The target is a helix-turn-helix DNA binding protein.

Target sequence: MRTPPHVSVKTLRTALKLTLDDVADRIEENTGDRPTRGALSAVESGLRGASVELLAAMEMAFEIEPGSITTTYQPRSTPHASGEEVPA

Starting antibody Fv (each chain numbered sequentially; H: marks heavy-chain residues, L: light-chain residues, and target residues have no prefix): VH: QVQLVQSGAEVRKPGASVTVSCKTSGYTFTDHDIVWVRQAPGQGLEWMGVILTENGKSYFAQKFKGRVTLTRDTSTSTVFMELSSLRSDDTAIYYCARNLYDERRKIETDSLDFWGQGTLVTVSS VL: DIVMTQSPLSLPVTPGEAASISCRSSQSGKPVDLGGLVDWYLQKPGQSPQLLIYLASTRFTGVPHRFSGSGSGTEFTLKISRVEAEDVGVYYCMQTLFTPTFGQGTKVEIK

The two are predicted to dock like this:
């Protein structure tokens, strides 16, 4: 089975006519924390991996279905607020 | 040849306002954002805020929201930082700096590659 | 806000000696993964800060190769392989994941 045609997050963002700043604004509006433009640029370029939380925030900012952004790496996750530990 | 040149030292009384200018040269003004960082005497660096020179929007560290206004004049390639309701603990050197774009990797960064010379603002009764 | 904690805060060195400065990141008292979004700056006496390293390990243009940066998670290190007299000053880390914040500074001086 071949890999289906796909586009980068950067291509999707620019097709939606969103700047990195627009995405950061939407993430802040939705989550209360504003990532920098450089943080978003590094994720788009693949320089750093994204967390599960950041990918979900980006999907919400792009107004696309949860789980639409895929990665070739395992996104990291934040431990739950109830104190439950998440394996490394 | 990238240069950021700031206005001269200022003295103010508590409750006043101050404006520091940052004139840029040697690059296309709207290709880079301008960040303001301050340093109280004998203390460390404190990130204050950024103005996006392309559109004039600004973002601030929580400590400074409501007291700092950033503006720019694209025709003179100049950014202005106004700090209002001054207190004695606002005595500091104020720096402007621009963000770095990594050309090889095509990555925008918030790293500060060129800095102004600093402007001493003294607030005393 | 993300707090950057530098260690040591003071670092006397002999010229030609190696030096190492670390920076740890936390948010609300818990470690936070910065994904390599850390810069290192040097402020020489009486001067504006200057960028040394960005994105954890990338040397800025013109910075001598004796400076190197490493780290990718919650702890970052700046190393100077052989300290020279011109390297004295205060070194700051800065995170750029969220609203940027500096560490407290590490004063490097010749003993």
């Amino acid at each position: 089975m071949r890999t289906p045609p796909h586009v980068s997050v950067k291509t999707l963002r620019t097709a939606l006519k969103l700047t990195l700043d627009d995405v950061a604004d939407r993430i802040e509006e939705n989550t209360g924390d504003r990532p920098t433009r450089g943080a978003l640029s590094a994720v788009e370029s693949g320089l750093r991996g994204a967390s599960v939380e950041l990918l979900a925030a980006m999907e919400m900012a792009f107004e696309i279905e949860p789980g639409s952004i895929t990665t070739t790496y395992q996104p990291r996750s934040t431990p739950h607020a109830s104190g439950e530990e998440v394996p490394a | 040849q990238v240069q950021l040149v700031q206005s001269g030292a200022e003295v103010r009384k508590p409750g006043a306002s101050v404006t520091v200018s940052c004139k840029t040269s040697g690059y296309t003004f709207t290709d880079h954002d301008i960040v303001w960082v301050r340093q109280a005497p004998g203390q460390g660096l404190e990130w204050m805020g950024v103005i996006l020179t392309e559109n004039g929007k600004s973002y601030f560290a929580q400590k400074f929201k409501g007291r700092v206004t950033l503006t720019r004049d694209t025709s003179t390639s100049t950014v202005f930082m106004e700090l209002s309701s001054l207190r004695s603990d606002d005595t500091a050197i104020y720096y402007c700096a621009r963000n770095l774009y990594d050309e090889r990797r095509k990555i925008e960064t918030d790293s500060l590659d060129f800095w102004g010379q600093g402007t001493l603002v003294t607030v005393s009764s | 806000d993300i707090v950057m904690t530098q260690s040591p805060l003071s670092l006397p060195v002999t010229p030609g000696e190696a030096a190492s400065i670390s920076c740890r990141s936390s948010q609300s008292g818990k470690p936070v993964d910065l994904g390599g979004l850390v810069d290192w700056y040097l402020q020489k006496p009486g001067q504006s800060p200057q960028l040394l390293i960005y994105l954890a390990s990338t040397r800025f243009t013109g910075v001598p190769h004796r400076f190197s940066g490493s780290g990718s998670g919650t702890e970052f290190t700046l190393k100077i392989s052989r300290v020279e007299a011109e390297d004295v000053g205060v070194y700051y880390c800065m995170q750029t994941l969220f609203t940027p914040t500096f560490g407290q500074g590490t004063k490097v001086e010749i003993k």

All structures and effects described here are predictions, and none rests on a binding measurement.

## Mutant 1: L:L37F

The substitution L:L37F, in CDR-L1, is predicted to stabilize the complex greatly relative to the starting design. Leucine rests against target A39 and R48, and phenylalanine keeps both contacts while also reaching A42. The broader ring probably covers the small helical alanines more completely. Elsewhere, H:K65 gains a salt bridge to E28 and L:T99 a main-chain hydrogen bond to R34, while L:L55 loses its packing against L47. This mutant becomes the current lead.

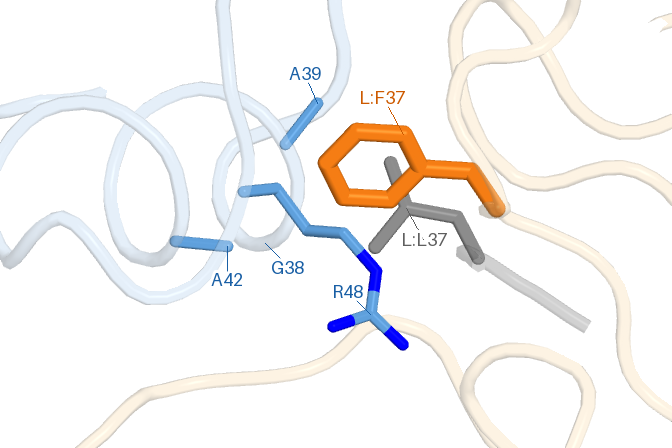
L:L37F beside G38, A39, A42 and R48, with the old side chain gray, the new one orange and target residues blue. Here and below, any dashes link polar atoms that lie close in one sampled model; the description keeps to bonds found in a majority of the models.

## Mutant 2: L:L97R

In CDR-L3, L:L97R is predicted to be severely damaging. The leucine backbone forms a hydrogen bond with the backbone of target T36. With arginine, the Fv cannot be placed reliably on the target, so there are no new contacts to interpret. An added positive charge near R76 may be unfavorable, but this is conjecture. The substitution is discarded.

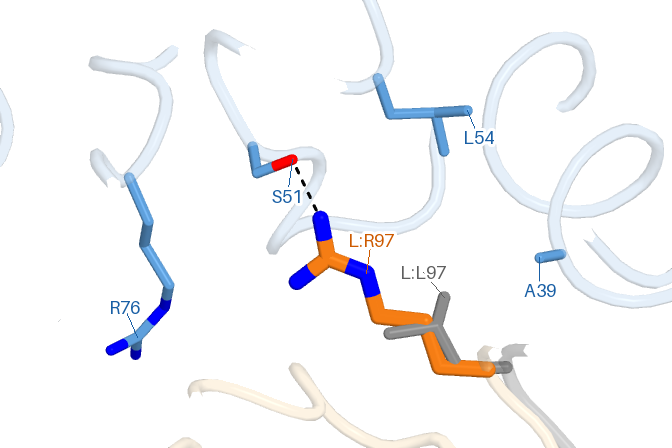
L:L97R with target A39, S51, L54 and R76.

## Mutant 3: L:G36F

L:G36F, in CDR-L1, is predicted to be tolerated, leaving the design about level with the current lead. Glycine only grazes R48, whereas phenylalanine lies against R48, G49 and V86. H:K57 and H:Y59 pick up contacts with D21, but the H:Y59–D25 hydrogen bond, the H:K65–E28 salt bridge and the packing of H:R105 against L47 disappear. Gains and losses may cancel, and glycine is retained.

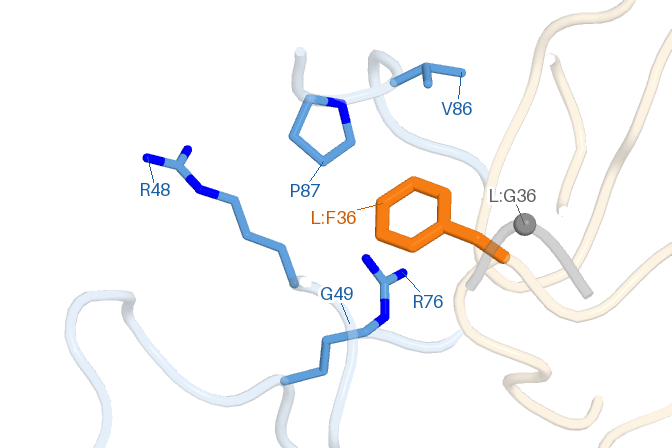
L:G36F with target R48, G49, R76, V86 and P87.

## Mutant 4: H:L52I and L:G36A

Combining H:L52I in CDR-H2 with L:G36A in CDR-L1 is predicted to destabilize the complex. The isoleucine contacts R37 where leucine contacted D21, and the alanine merely brushes R48 and G49. CDR-H3 gains contacts with A42 and S45, but H:K57 and H:Y59 lose their bonds to D25, and H:K65 loses E28. A looser hold on these acidic residues may explain the result, although neither substitution can be blamed alone. Both are dropped.

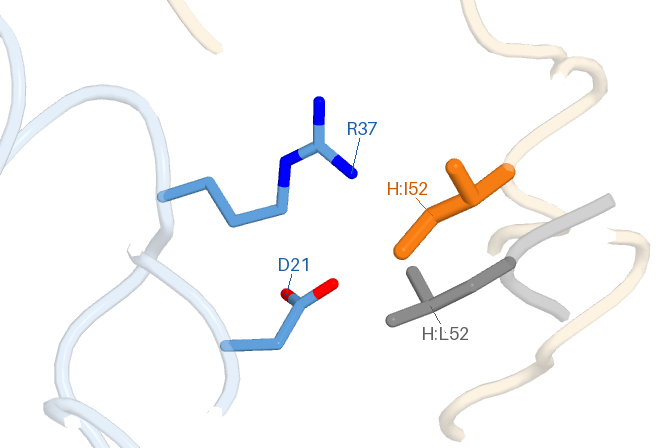
H:L52I with target D21 and R37.

## Mutant 5: H:R105L and L:F37L

H:R105L in CDR-H3, together with the reversion L:F37L, is predicted to be strongly damaging. Either side chain at H:105 rests against L47. The reversion gives up A42, and the L:T99–R34 hydrogen bond and the packing of L:D33 against R76 are also lost, while H:K57 and H:Y59 gain contacts with D21. The result agrees with the benefit of phenylalanine in mutant 1, though H:R105L may contribute. The current lead is unchanged.

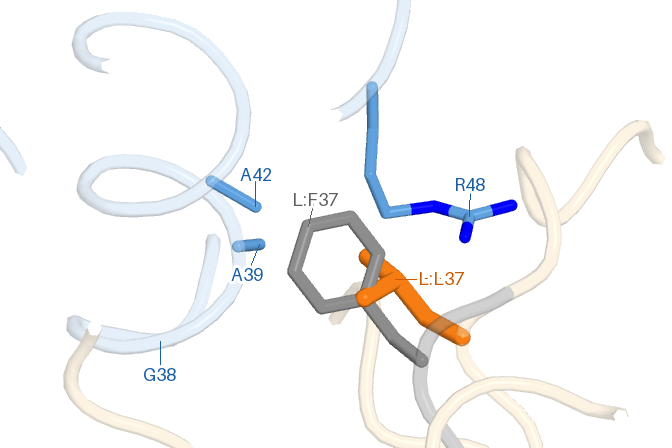
L:F37L with target G38, A39, A42 and R48.

## Mutant 6: H:K57R and L:D33Q

The pair H:K57R (CDR-H2) and L:D33Q (CDR-L1) is predicted to be damaging. Arginine preserves the lysine's salt bridge to D25 but lies near the similarly charged R34. L:D33 packs against R76 and pairs with its charge, whereas neutral glutamine only skims R76, S77 and T78. The Fv also shifts on the target, losing H:L52–D21 packing and the H:Y59–D25 hydrogen bond. Loss of the R76 salt bridge is a plausible cause, but the two effects are not separated, and the pair is not adopted.

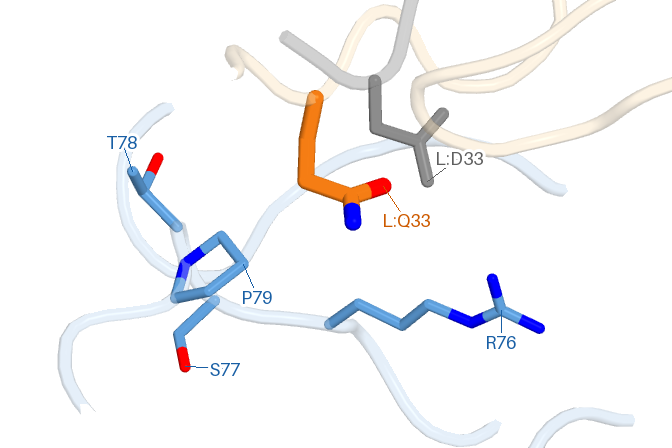
L:D33Q with target R76, S77, T78 and P79.

## Mutant 7: H:E108K

The charge reversal H:E108K, in CDR-H3, is predicted to be tolerated, with no clear net effect. Glutamate makes a salt bridge to R37 and a backbone hydrogen bond to S41. Lysine loses both and brings a positive charge close to R37. New H:K57–D21 and L:Q27–D33 interactions may compensate, although H:Y59 loses its bond to D25. The glutamate thus appears dispensable, but lysine offers no advantage and is not kept.

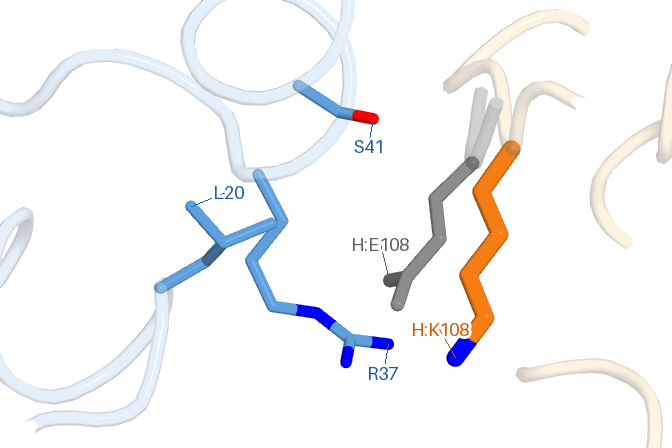
H:E108K with target L20, R37 and S41.

## Mutant 8: L:D33S and L:T96N

Together, L:D33S in CDR-L1 and L:T96N in CDR-L3 are predicted to destabilize the complex severely. Serine gives up the packing and salt bridge with R76, leaving only a glancing contact with P79. Asparagine maintains the threonine's backbone hydrogen bond to T36. Packing is gained at D21 and S41, but the H:K65–E28 and L:T99–R34 interactions are lost. As in mutant 6, the contacts implicate removal of the aspartate without isolating it. Neither substitution is carried forward.

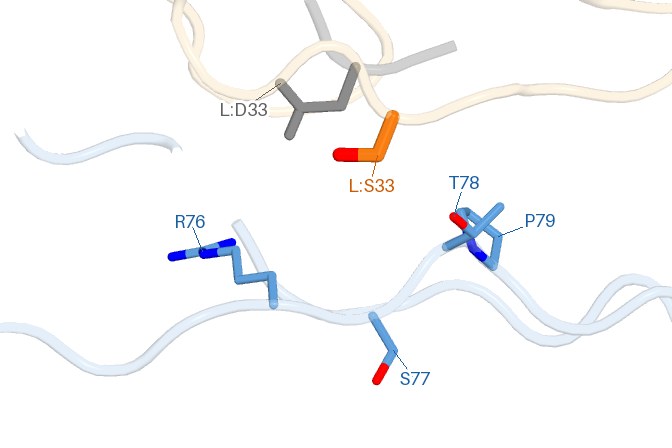
L:D33S with target R76, S77, T78 and P79.

## Mutant 9: L:L55I

In CDR-L2, L:L55I is predicted to be damaging. Isoleucine keeps the backbone hydrogen bond to R48 and adds packing against L47 and R48, so the local contacts do not explain the outcome. Farther away, CDR-H3 gains packing at L20 and S41, while the H:K65–E28 and L:T99–R34 interactions disappear. The β-branched side chain may seat the Fv slightly differently, at the expense of those polar contacts. Leucine stays.

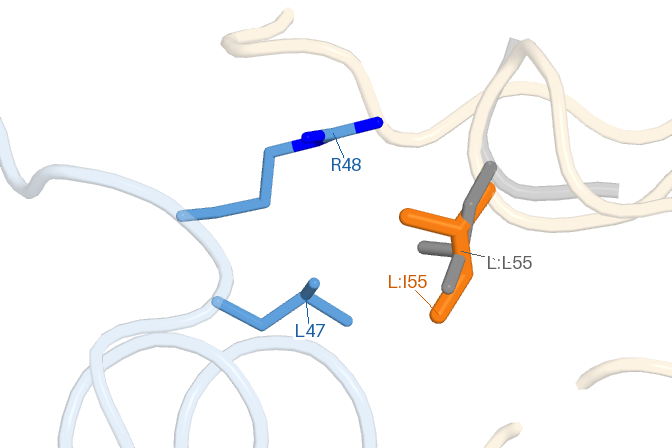
L:L55I with target L47 and R48.

## Mutant 10: L:L97E

L:L97E, in CDR-L3, is predicted to destabilize the complex. The main-chain hydrogen bond to T36 persists, glutamate forms a salt bridge with R76, and H:K57 gains one with D21. However, L:D33 loses its own bridge to R76, which suggests that the two carboxylates compete for one partner. Since arginine also fares poorly here, this position may prefer an uncharged side chain. The current lead keeps leucine.

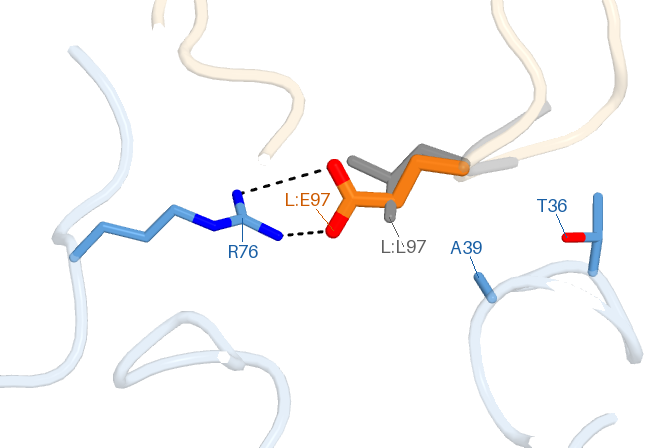
L:L97E with target T36, A39 and R76.

## Mutant 11: H:K57R and H:E108P

H:K57R in CDR-H2, now paired with H:E108P in CDR-H3, is predicted to be advantageous. Arginine bridges both D22 and D25, where lysine reached only D25. Proline gives up the R37 salt bridge and the backbone hydrogen bond to S41, and instead rests against S41. The broad guanidinium group may suit the neighboring carboxylates, and proline may stiffen the loop, but their shares of the gain are unknown. The double mutant becomes the current lead.

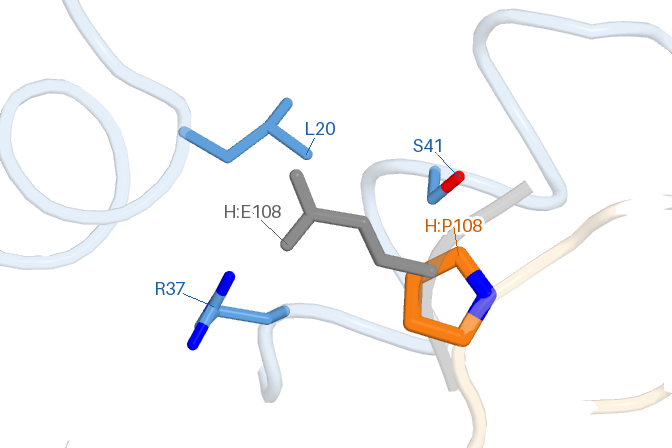
H:E108P with target L20, R37 and S41.

## Mutant 12: L:G36V

The CDR-L1 substitution L:G36V is predicted to be damaging. Valine contacts L47, replacing glycine's faint contact with R48. The adjacent L:F37 trades R48 for L47, H:I107 trades L47 for A42, and L:L55 loses its backbone hydrogen bond to R48. Because phenylalanine is tolerated here in an earlier lead, size alone is an unlikely cause. Branching close to the backbone may instead disturb the arrangement around R48. Glycine is retained.

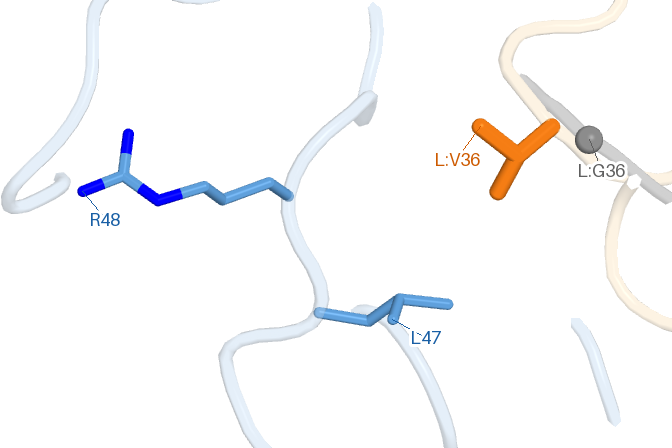
L:G36V with target L47 and R48.

## Mutant 13: H:R57T and H:Y59F

Two CDR-H2 substitutions, H:R57T and H:Y59F, are jointly predicted to destabilize the complex greatly. Short, neutral threonine makes no persistent contact with the target, so the salt bridges to D22 and D25 vanish. Phenylalanine lies against R34 and also D21, but lacks tyrosine's hydroxyl and its hydrogen bond to R34. Packing between L:D33 and R76 is lost as well. The missing polar interactions probably account for the decline, in unknown proportions. Both substitutions are rejected.

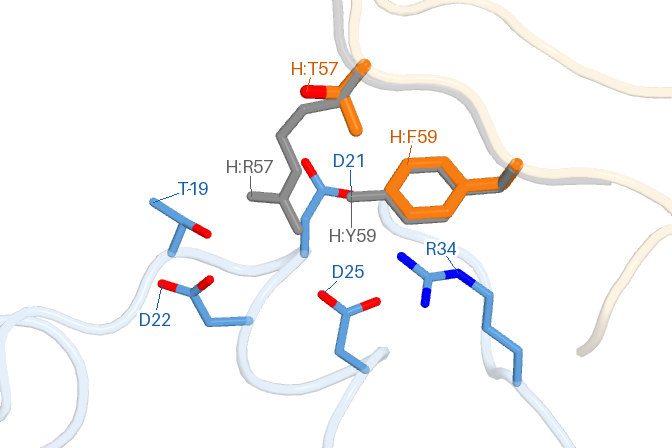
H:Y59F and H:R57T with target T19, D21, D22, D25 and R34.

## Mutant 14: H:R57D

On its own, H:R57D is predicted to be highly damaging. Aspartate forfeits the salt bridges to D22 and D25 and finds no lasting partner, while H:I107 loses contact with L47. A carboxylate is probably repelled by this acidic helix face, which supports a preference for a long, positive side chain at this CDR-H2 position. Arginine remains in the current lead.

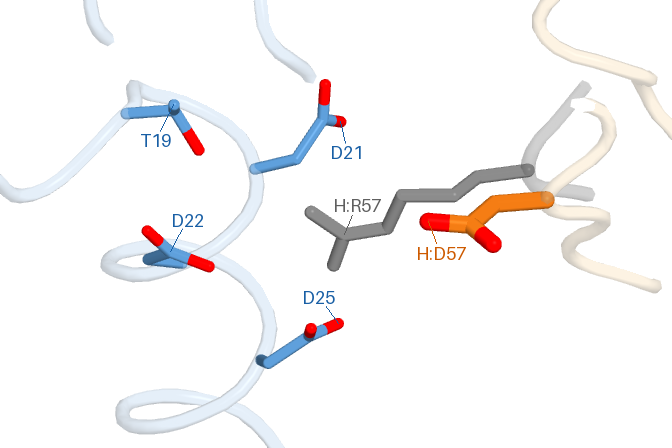
H:R57D with target T19, D21, D22 and D25.

## Mutant 15: H:L52R

H:L52R, in CDR-H2, is predicted to stabilize the complex. Leucine simply rests against D21, whereas arginine forms a salt bridge with it and lies along R37. The new charge sits close to both R34 and R37, and H:Y59 loses its hydrogen bond to R34, but pairing with D21 apparently outweighs these costs. This mutant becomes the current lead.

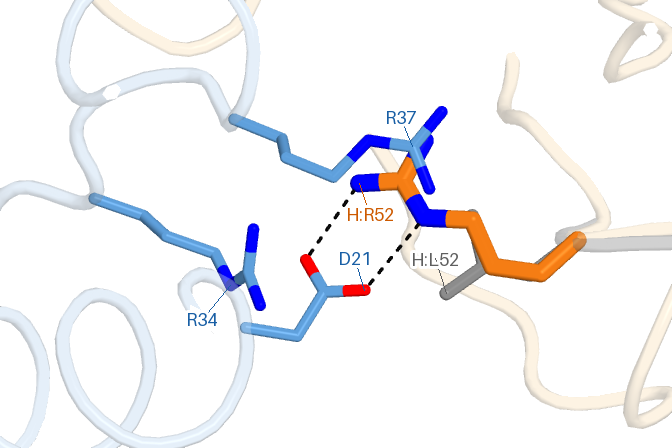
H:L52R with target D21, R34 and R37.

## Mutant 16: L:L34Y

In CDR-L1, L:L34Y is predicted to be tolerated, with essentially no change. Leucine and tyrosine each make only marginal contact with R76, suggesting that this side chain contributes little to the interface. The substitution is not adopted.

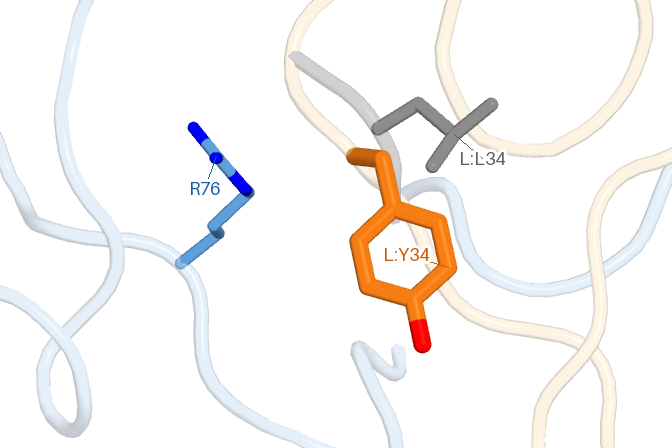
L:L34Y with target R76.

## Final design and predicted preferences

The best design overall is mutant 15, which carries L:L37F, H:K57R, H:E108P and H:L52R. It is predicted to form a much more stable complex than the starting Fv, and its interface is modelled with confidence.

Final sequence: VH: QVQLVQSGAEVRKPGASVTVSCKTSGYTFTDHDIVWVRQAPGQGLEWMGVIRTENGRSYFAQKFKGRVTLTRDTSTSTVFMELSSLRSDDTAIYYCARNLYDERRKIPTDSLDFWGQGTLVTVSS VL: DIVMTQSPLSLPVTPGEAASISCRSSQSGKPVDLGGFVDWYLQKPGQSPQLLIYLASTRFTGVPHRFSGSGSGTEFTLKISRVEAEDVGVYYCMQTLFTPTFGQGTKVEIK

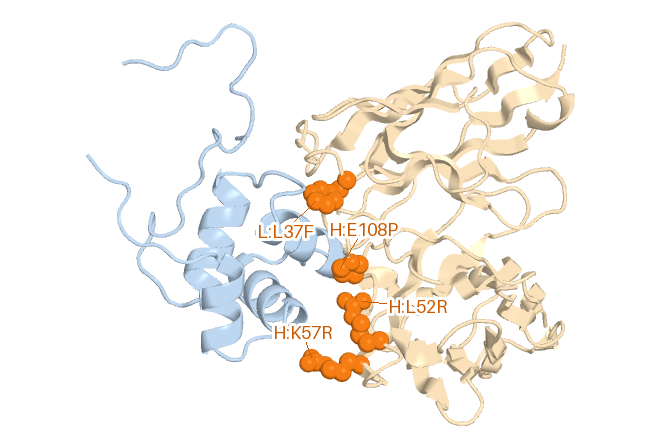
The whole final complex, with the target pale blue, the binder pale orange and side chains that differ from the start as orange spheres.

The predictions favor long, positive side chains facing the target's acidic helix. In the final model, H:R52 pairs with D21, H:R57 with D25 and the framework residue H:K65 with E28. Target arginines are met by aspartates, H:D33 at R37 and L:D33 at R76, and both mutants that replace L:D33 fare worse.

An aromatic ring is favored at L:37, covering A39, A42 and R48. Further packing comes from H:Y59 against D21 and R34, and from H:R105 and H:I107 against L47. L:T96 through L:P100 hold the target's D33–T36 loop by packing and backbone hydrogen bonds, assisted by H:D110 at T36. H:108 need not be acidic and accepts proline alongside H:R57.

The predictions disfavor aspartate at H:57, and probably other short side chains there, as well as either charge at L:97, valine at L:36 and isoleucine at L:55. Aromatic replacements at L:34 and L:36 bring no predicted benefit, and a new contact is often not worth the established interactions it displaces.